The target is DNA repair protein RecO from an Oscillospiraceae bacterium.

Target sequence: MVNETQNRITTEALVIKEMKLGESDRLVTLFTRDYGIIRAFAAGAANVKSRRCTATSLLTYSSFTIVKKKDIYKIREAAPIRVFFRLGCDIEQLALAQYFCELSYVFVSSGVPDGEFLRLILNSLHFLTSAKRTPPLLKAVTELRAAAISGYMPDLVACGGCGKFEDRVMYFDPLGGRIYCTGCKPADIRLIPLEPTLLKAMRHIVYSELEKLYSFTLPDDTAKRLADITGEYITLQTDHRFTALDFYNTVKEK

Starting nanobody binder, numbered sequentially: QVQLVESGGGLVQPGGSLRLSCAASGSIAGLIITGWYRQAPGEQRESVASMILEAFTIYADSVKGRFTISRDNAKNTVALQMNSLKPEDTAVYYCHAITDWGFSDEEYWGQGTQVTVSS

Backbone model:
């Protein structure tokens, strides 16, 4: 039996998965400020009247005091800081929020802090749950920025062939992560034409400071097209099937 | 895909012991949760014992001190040692596992093995 004070730490974390164990306990997956993605056991957390119930609920940002035990942590104390998911929340919003949690799970390494990624996800959840930006726009922004800061940054500066910065249409290669002008585009690969508004939006998402990331809007049909492009890009680059994205696509029906 | 096969059930007198074993058709080292449930006739299936990786064990109050769960990753088995058996322990016992193969967890169940405790 491990000494209770051994490996005791305090950190803040977003609950990105929760699982009830037995009648009264939870196993949670936490995106922590200081330790990346970890798993933690919360005794008695399924009791709906306890502060542990709220603090260990999906899409809640909380303060935790935890003790490491082998490859898992035990929660000693928990206090909610912000609840992103409320009763009566739109199913589309919930599905997209769960997709953002899956992005975290895929890109963030266990035991490695990633404050920039955590700030991205918390900000995206804020704008989503406060209805300050539309779901397609937030999907596009969050997906492409997540890829850009996680080692899958596309090169959107200039044409990959000739170095031209602008053309009437630039062609995006989602597998290769680069753009081409009309004169340089390869004939035998998948290319997505980008009119200037789409290219400008993508450059903003990839290259702007985090503080300015959410400072723009797009017409809804343009945001939806952008979200399709960013979704294709992240799927091709990671070679990963995002099950929460599949669910979001099912429930977003108009 | 994981297949779970239980063995070790049977008829035993009150106060007796049985050891259940669950063999997995893959490495159990990647399973987050391994455990045992039971279901008596006309009743809901209930958790008996669970092991979270090799770090934590959880027992139902009715079996604490009498039952012990263990796992052997090299043999891909999970065992339940049941001592001081009572007639109320009579049930079908199911091996249970949860994988962490992605963001969405998957549950697996064995076919069950009958344990009967009768005087």
């Amino acid at each position: 039996m491990v000494n209770e004070t051994q490996n005791r730490i305090t950190t803040e974390a977003l609950v990105i998965k929760e699982m009830k164990l037995g009648e009264s306990d939870r196993l949670v997956t936490l995106f922590t400020r200081d330790y990346g993605i970890i798993r933690a056991f919360a005794a008695g957390a399924a009791n709906v009247k306890s502060r542990r119930c709220t603090a260990t609920s999906l899409l809640t940002y909380s303060s935790f005091t935890i003790v490491k035990k082998k490859d898992i942590y035990k929660i000693r104390e928990a206090a909610p800081i912000r609840v992103f998911f409320r009763l009566g929340c739109d199913i589309e919003q919930l599905a997209l929020a769960q997709y953002f949690c899956e992005l975290s799970y895929v890109f963030v390494s266990s035991g490695v802090p990633d404050g920039e990624f955590l700030r991205l996800i918390l900000n995206s959840l804020h704008f989503l749950t406060s209805a300050k930006r539309t779901p397609p726009l937030l999907k596009a922004v969050t997906e492409l920025r997540a890829a850009a800061i996680s080692g899958y940054m596309p090169d959107l500066v200039a044409c990959g062939g000739c170095g031209k910065f602008e053309d009437r249409v630039m062609y995006f290669d989602p597998l290769g992560g680069r753009i081409y002008c009309t004169g340089c585009k390869p004939a035998d690969i998948r290319l997505i034409p980008l009119e200037p508004t789409l290219l400008k939006a993508m450059r903003h998402i990839v290259y702007s400071e985090l503080e300015k990331l959410y400072s723009f809007t797009l017409p809804d049909d343009t945001a939806k097209r952008l979200a399709d492009i960013t979704g294709e890009y992240i799927t091709l680059q990671t070679d990963h099937r995002f099950t929460a994205l599949d669910f979001y696509n099912t429930v977003k029906e108009k | 895909q994981v297949q779970l096969v239980e063995s070790g059930g049977g008829l035993v007198q009150p106060g007796g012991s049985l050891r259940l074993s669950c063999a997995a058709s893959g490495s159990i080292a990647g399973l987050i949760i391994t455990g045992w449930y039971r279901q008596a006739p006309g009743e809901q299936r209930e958790s008996v014992a669970s092991m979270i990786l090799e770090a934590f064990t959880i027992y139902a109050d009715s079996v604490k001190g009498r039952f012990t769960i263990s796992r052997d990753n090299a043999k891909n088995t999970v065992a339940l040692q049941m001592n001081s058996l009572k007639p109320e322990d009579t049930a079908v016992y199911y091996c249970h596992a949860i994988t962490d193969w992605g963001f969405s967890d998957e549950e697996y169940w064995g076919q069950g093995t009958q344990v009967t405790v009768s005087s």

All structures and binding outcomes described here are computed predictions, not measurements.

## Step 1

The binder receives valine in place of Ile33, glycine in place of Ala55 and leucine in place of Phe56. Predicted affinity is essentially unchanged, and the starting design remains the reference. Val33 still meets target Leu21, but Gly55 loses a backbone hydrogen bond to target Lys69. Phe56, in CDR2, lies against target Phe41, Lys69, Ile72 and Lys74, whereas leucine reaches only Phe41. The contacts do not explain why these losses are tolerated.

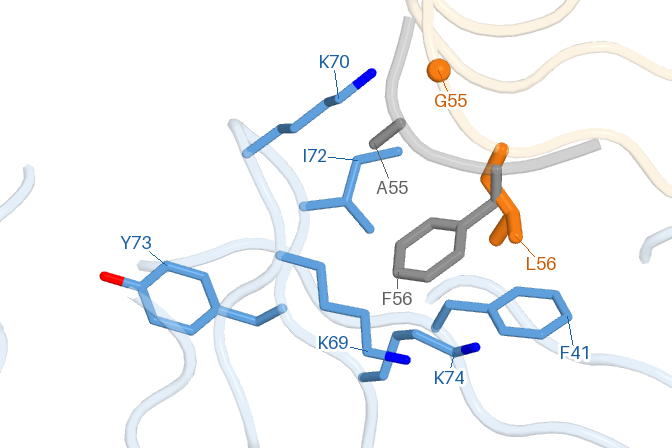
Leucine in place of Phe56 and glycine in place of Ala55 (old side chains gray, new orange), with target Phe41, Lys69, Ile72 and Lys74 (blue). In every panel, a dashed line is a polar contact in that particular model; some don't hold up in repeat predictions, and the text doesn't count them.

## Step 2

Leucine in place of Ile32, in CDR1, gives a predicted gain and is carried forward. Isoleucine only grazes target Leu27 and Arg39, while leucine rests against both, probably because it branches farther from the backbone. Binder Ile52 and Leu53 also gain contact with target Ile72.

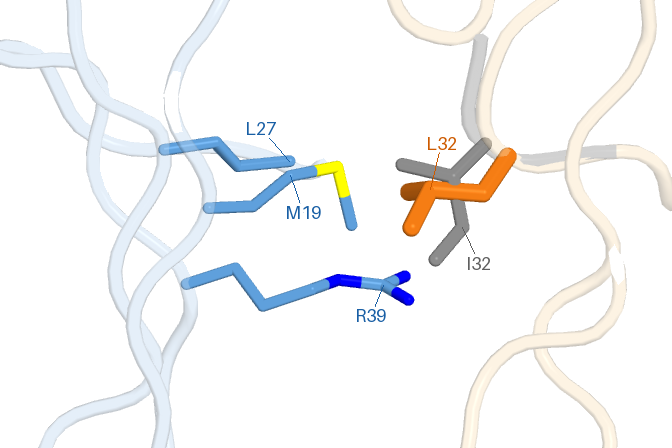
Leucine in place of Ile32, with target Met19, Leu27 and Arg39.

## Step 3

With aspartate in place of Glu54, isoleucine in place of Ala55 and valine in place of Ile58, the design comes out ahead in the prediction and becomes the reference. CDR2 gives up backbone hydrogen bonds to target Lys69 and Lys70, and Val58 keeps target Phe41 but loses Leu21. Ile55 extends alanine's contact with target Ile72 to Lys70 and Asp71. This broader packing may outweigh the losses, although no substitution is tested alone.

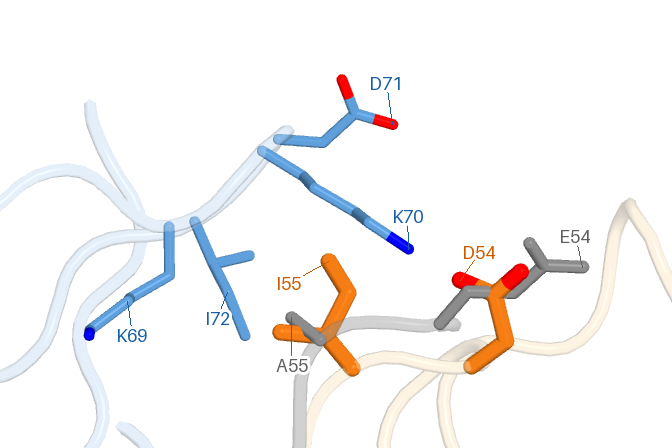
Isoleucine in place of Ala55 and aspartate in place of Glu54, with target Lys69 through Ile72.

## Step 4

Leucine in place of Phe56, glutamine in place of Ile98 and serine in place of Gly102 cause a large predicted loss and are discarded. Leu56 again retains only target Phe41, and Gln98 brings a polar amide to the hydrophobic target Met19. Ser102 gains a backbone hydrogen bond to target Lys17 as binder Phe103 loses its own. Since Leu56 is tolerated in step 1, the CDR3 substitutions may contribute, though the reference has since changed.

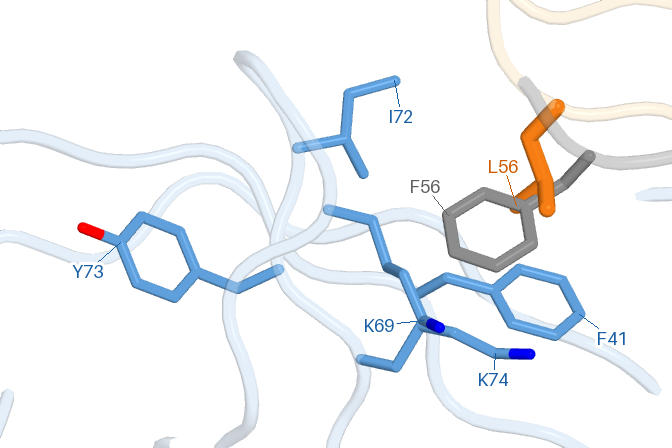
Leucine in place of Phe56, with target Phe41, Lys69, Ile72 and Lys74.

## Step 5

With tyrosine in place of Ile55, tryptophan in place of Asp100 and tyrosine in place of Phe103, predicted affinity falls sharply, and the reference stands. Tyr55 and Tyr103 add hydrogen bonds to the target backbone at Asp71 and Ile16, respectively. However, Tyr55 leaves target Ile72, and the neutral Trp100 cannot maintain aspartate's salt bridge to target Arg39. Either loss could contribute.

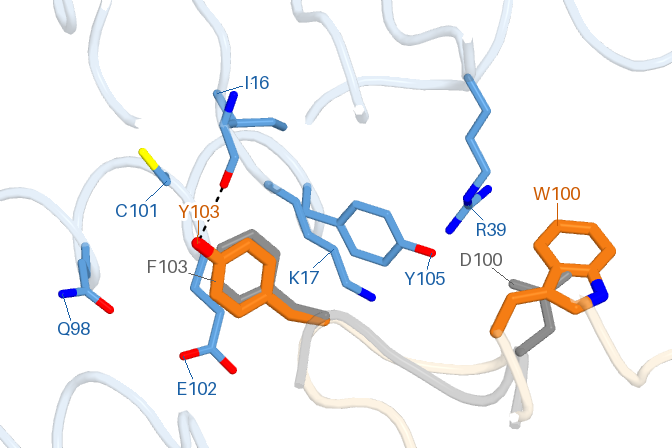
Tyrosine in place of Phe103 and tryptophan in place of Asp100, with target Ile16, Arg39 and Tyr105.

## Step 6

Valine in place of Ile52, glutamate in place of Asp100 and isoleucine in place of Trp101 are together favored by the calculation and enter the reference. Glu100, a methylene longer than aspartate, keeps the salt bridge to target Arg39 and adds another to Lys17, a plausible but unisolated source of the gain. Val52 retains target Leu21 and Leu27 while releasing Phe41 and Ile72. Neither residue at binder position 101 engages the target consistently.

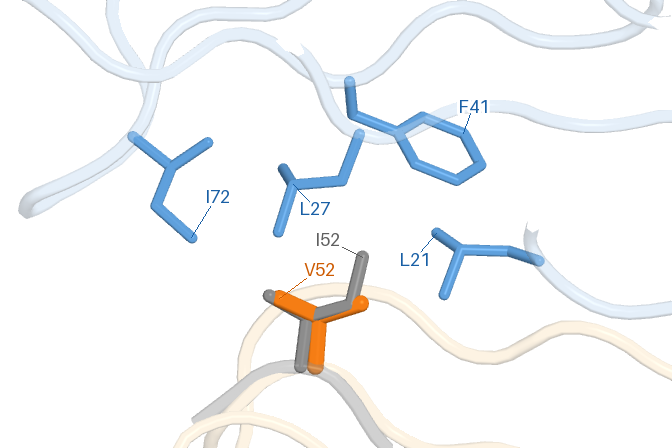
Valine in place of Ile52, with target Leu21, Leu27, Phe41 and Ile72.

## Step 7

Valine in place of Ile33, now alone, lowers predicted affinity and is not kept. In this reference, isoleucine spans target Met19 and Leu21. The shorter valine reaches only Leu21, and binder Gly102 loses its backbone hydrogen bond to target Tyr105. New contacts, including a hydrogen bond from binder Glu100 to that tyrosine, apparently do not compensate.

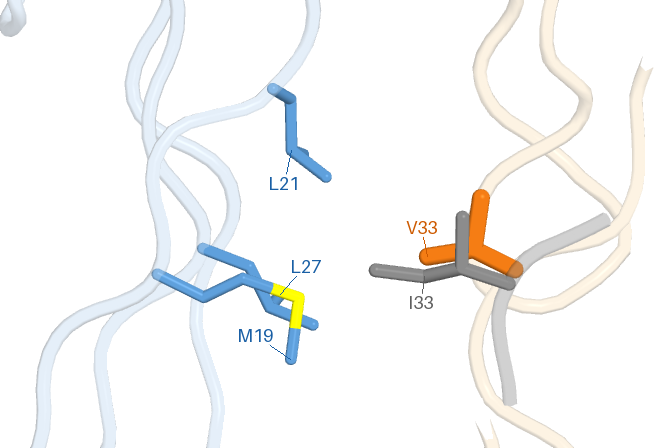
Valine in place of Ile33, with target Met19, Leu21 and Leu27.

## Step 8

A variant with aspartate in place of Leu53, alanine in place of Asp54 and glutamate in place of Gly102 comes out far behind in the prediction and is dropped. Asp53 gains a salt bridge to target Arg39, while Ala54 loses a marginal contact with target Lys70. Glu102 meets target His240 but lacks glycine's backbone hydrogen bond to target Tyr105. Binder Ile33 and Ile55 also lose packing, suggesting that the substitutions disturb how the loops sit.

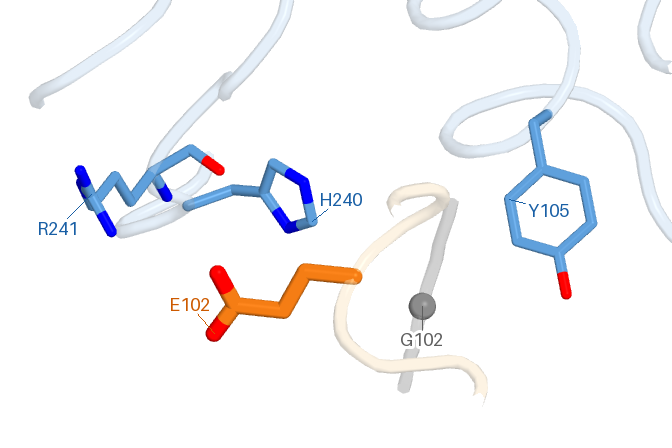
Glutamate in place of Gly102, with target Tyr105, His240 and Arg241.

## Step 9

This step puts isoleucine in place of Leu32, tyrosine in place of Phe56 and phenylalanine in place of Asp105. Predicted affinity is much lower, so the reference holds. Ile32 undoes the packing gained in step 2, and Tyr56 loses target Lys69. Phe105 lies against target Lys17 and Met19 but forfeits the salt bridge to that lysine. The reversion and the missing charge are both plausible causes.

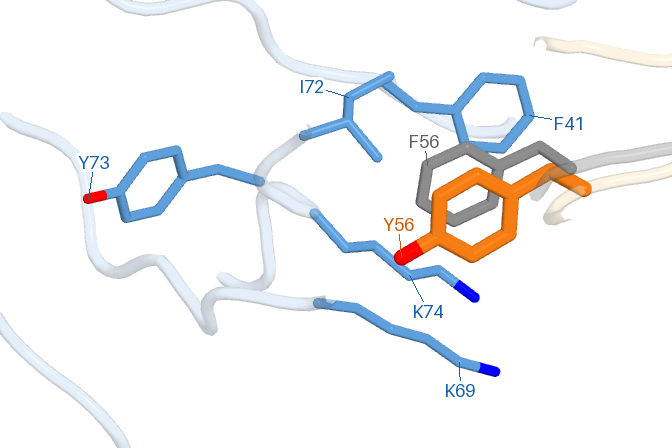
Tyrosine in place of Phe56, with target Phe41, Lys69, Ile72 and Lys74.

## Step 10

By itself, tyrosine in place of Phe56 leaves predicted affinity about level, and phenylalanine is retained. Both rings contact target Phe41, Lys69, Ile72 and Lys74, so the hydroxyl appears to add little. This points to the other substitutions as the likelier source of the loss in step 9.

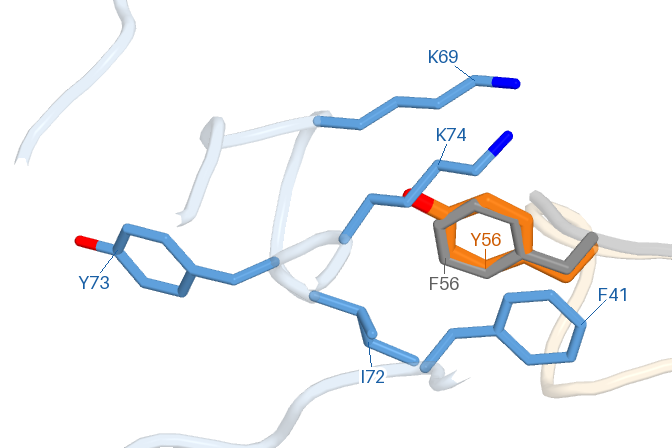
Tyrosine in place of Phe56, with target Phe41, Lys69, Ile72 and Lys74.

## Step 11

Phenylalanine in place of Ile33, leucine in place of Ile98 and leucine in place of Ser104 are strongly disfavored by the calculation and set aside. In the reference, Ile33 contacts target Met19 and Leu21, Ile98 brushes Met19, and Ser104 hydrogen-bonds to target Thr243. The variant cannot be placed reliably on the target, so its contacts offer no explanation.

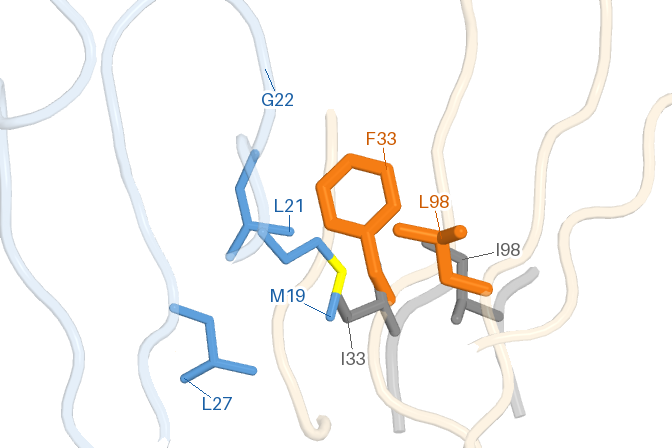
Phenylalanine in place of Ile33 and leucine in place of Ile98, with target Met19, Leu21 and Leu27.

## Step 12

Tryptophan in place of Phe56 brings a predicted loss, leaving the reference as it is. The larger ring keeps target Phe41, Lys69 and Lys74 but loses Ile72, suggesting that an indole fits this surface less well than a phenyl ring.

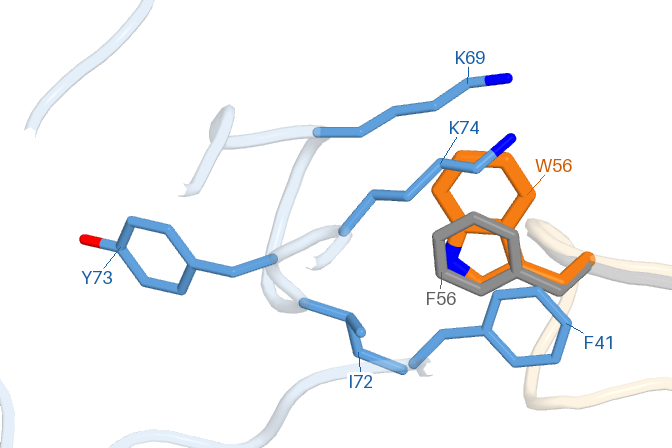
Tryptophan in place of Phe56, with target Phe41, Lys69, Ile72 and Lys74.

## Step 13

With valine in place of Ile33, alanine in place of Ile55 and tyrosine in place of Phe56, predicted affinity falls, and none is adopted. Val33 loses target Met19 and only skims Leu21, Ala55 keeps target Ile72 without Lys69 or Lys70, and Tyr56 also leaves Lys69. Binder Ser104 loses its hydrogen bond to target Thr243. Thinner packing from the smaller side chains probably contributes.

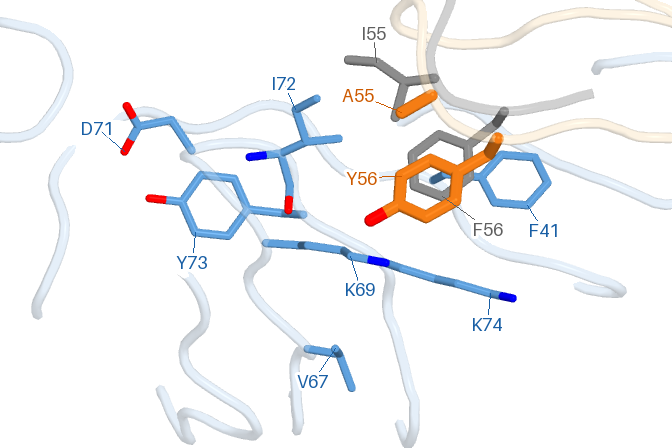
Tyrosine in place of Phe56 and alanine in place of Ile55, with target Phe41, Lys69 and Ile72.

## Step 14

Valine in place of Ile33, arginine in place of Thr99 and tyrosine in place of Phe103 yield a predicted gain and are kept. Tyr103 preserves phenylalanine's backbone hydrogen bond to target Lys17 and its packing against target Cys101, Glu102 and Tyr105, adding a hydrogen bond to the target Ile16 backbone. Val33 again loses target Met19, and neither residue at position 99 makes lasting contact. The new bond may explain the gain, but Tyr103 also appears in the disfavored step 5, and an indirect effect of Arg99 remains possible.

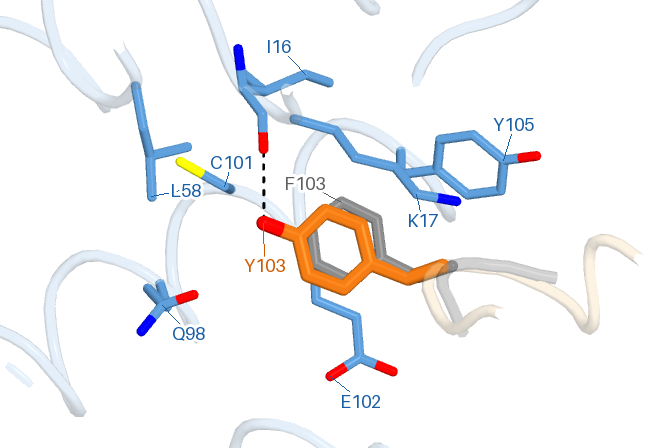
Tyrosine in place of Phe103, with target Ile16, Lys17, Cys101, Glu102 and Tyr105.

## What the predictions favor

The step 14 design is the best overall, with predicted affinity far higher than at the start.

Final sequence: QVQLVESGGGLVQPGGSLRLSCAASGSIAGLLVTGWYRQAPGEQRESVASMVLDIFTVYADSVKGRFTISRDNAKNTVALQMNSLKPEDTAVYYCHAIREIGYSDEEYWGQGTQVTVSS

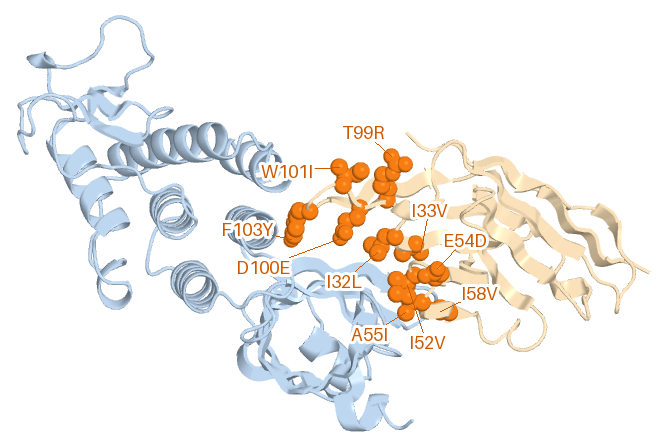
The final complex, with the target pale blue, the binder pale orange and side chains that differ from the start as orange spheres.

In CDR1, the predictions favor leucine at position 32, against target Leu27 and Arg39. Position 33 suits an aliphatic side chain on target Leu21, and isoleucine is preferred in the direct comparison even though the final design carries valine. In CDR2, phenylalanine or tyrosine at 56 covers the surface around target Phe41 and Ile72, with isoleucine at 55 extending the packing to Lys70.

In CDR3, where the evidence comes from combined substitutions, the best design pairs binder Glu100 with target Lys17 and Arg39, and binder Asp105 with Lys17. It also sets binder Tyr103 against the target helix bearing Cys101 and Tyr105, and retains binder Ile98, Gly102 and Ser104.

The calculation disfavors tryptophan at 56, along with combinations that remove either of those acidic residues, replace Gly102 or put phenylalanine at 33. A new hydrogen bond or salt bridge does not ensure a predicted gain when existing contacts are lost.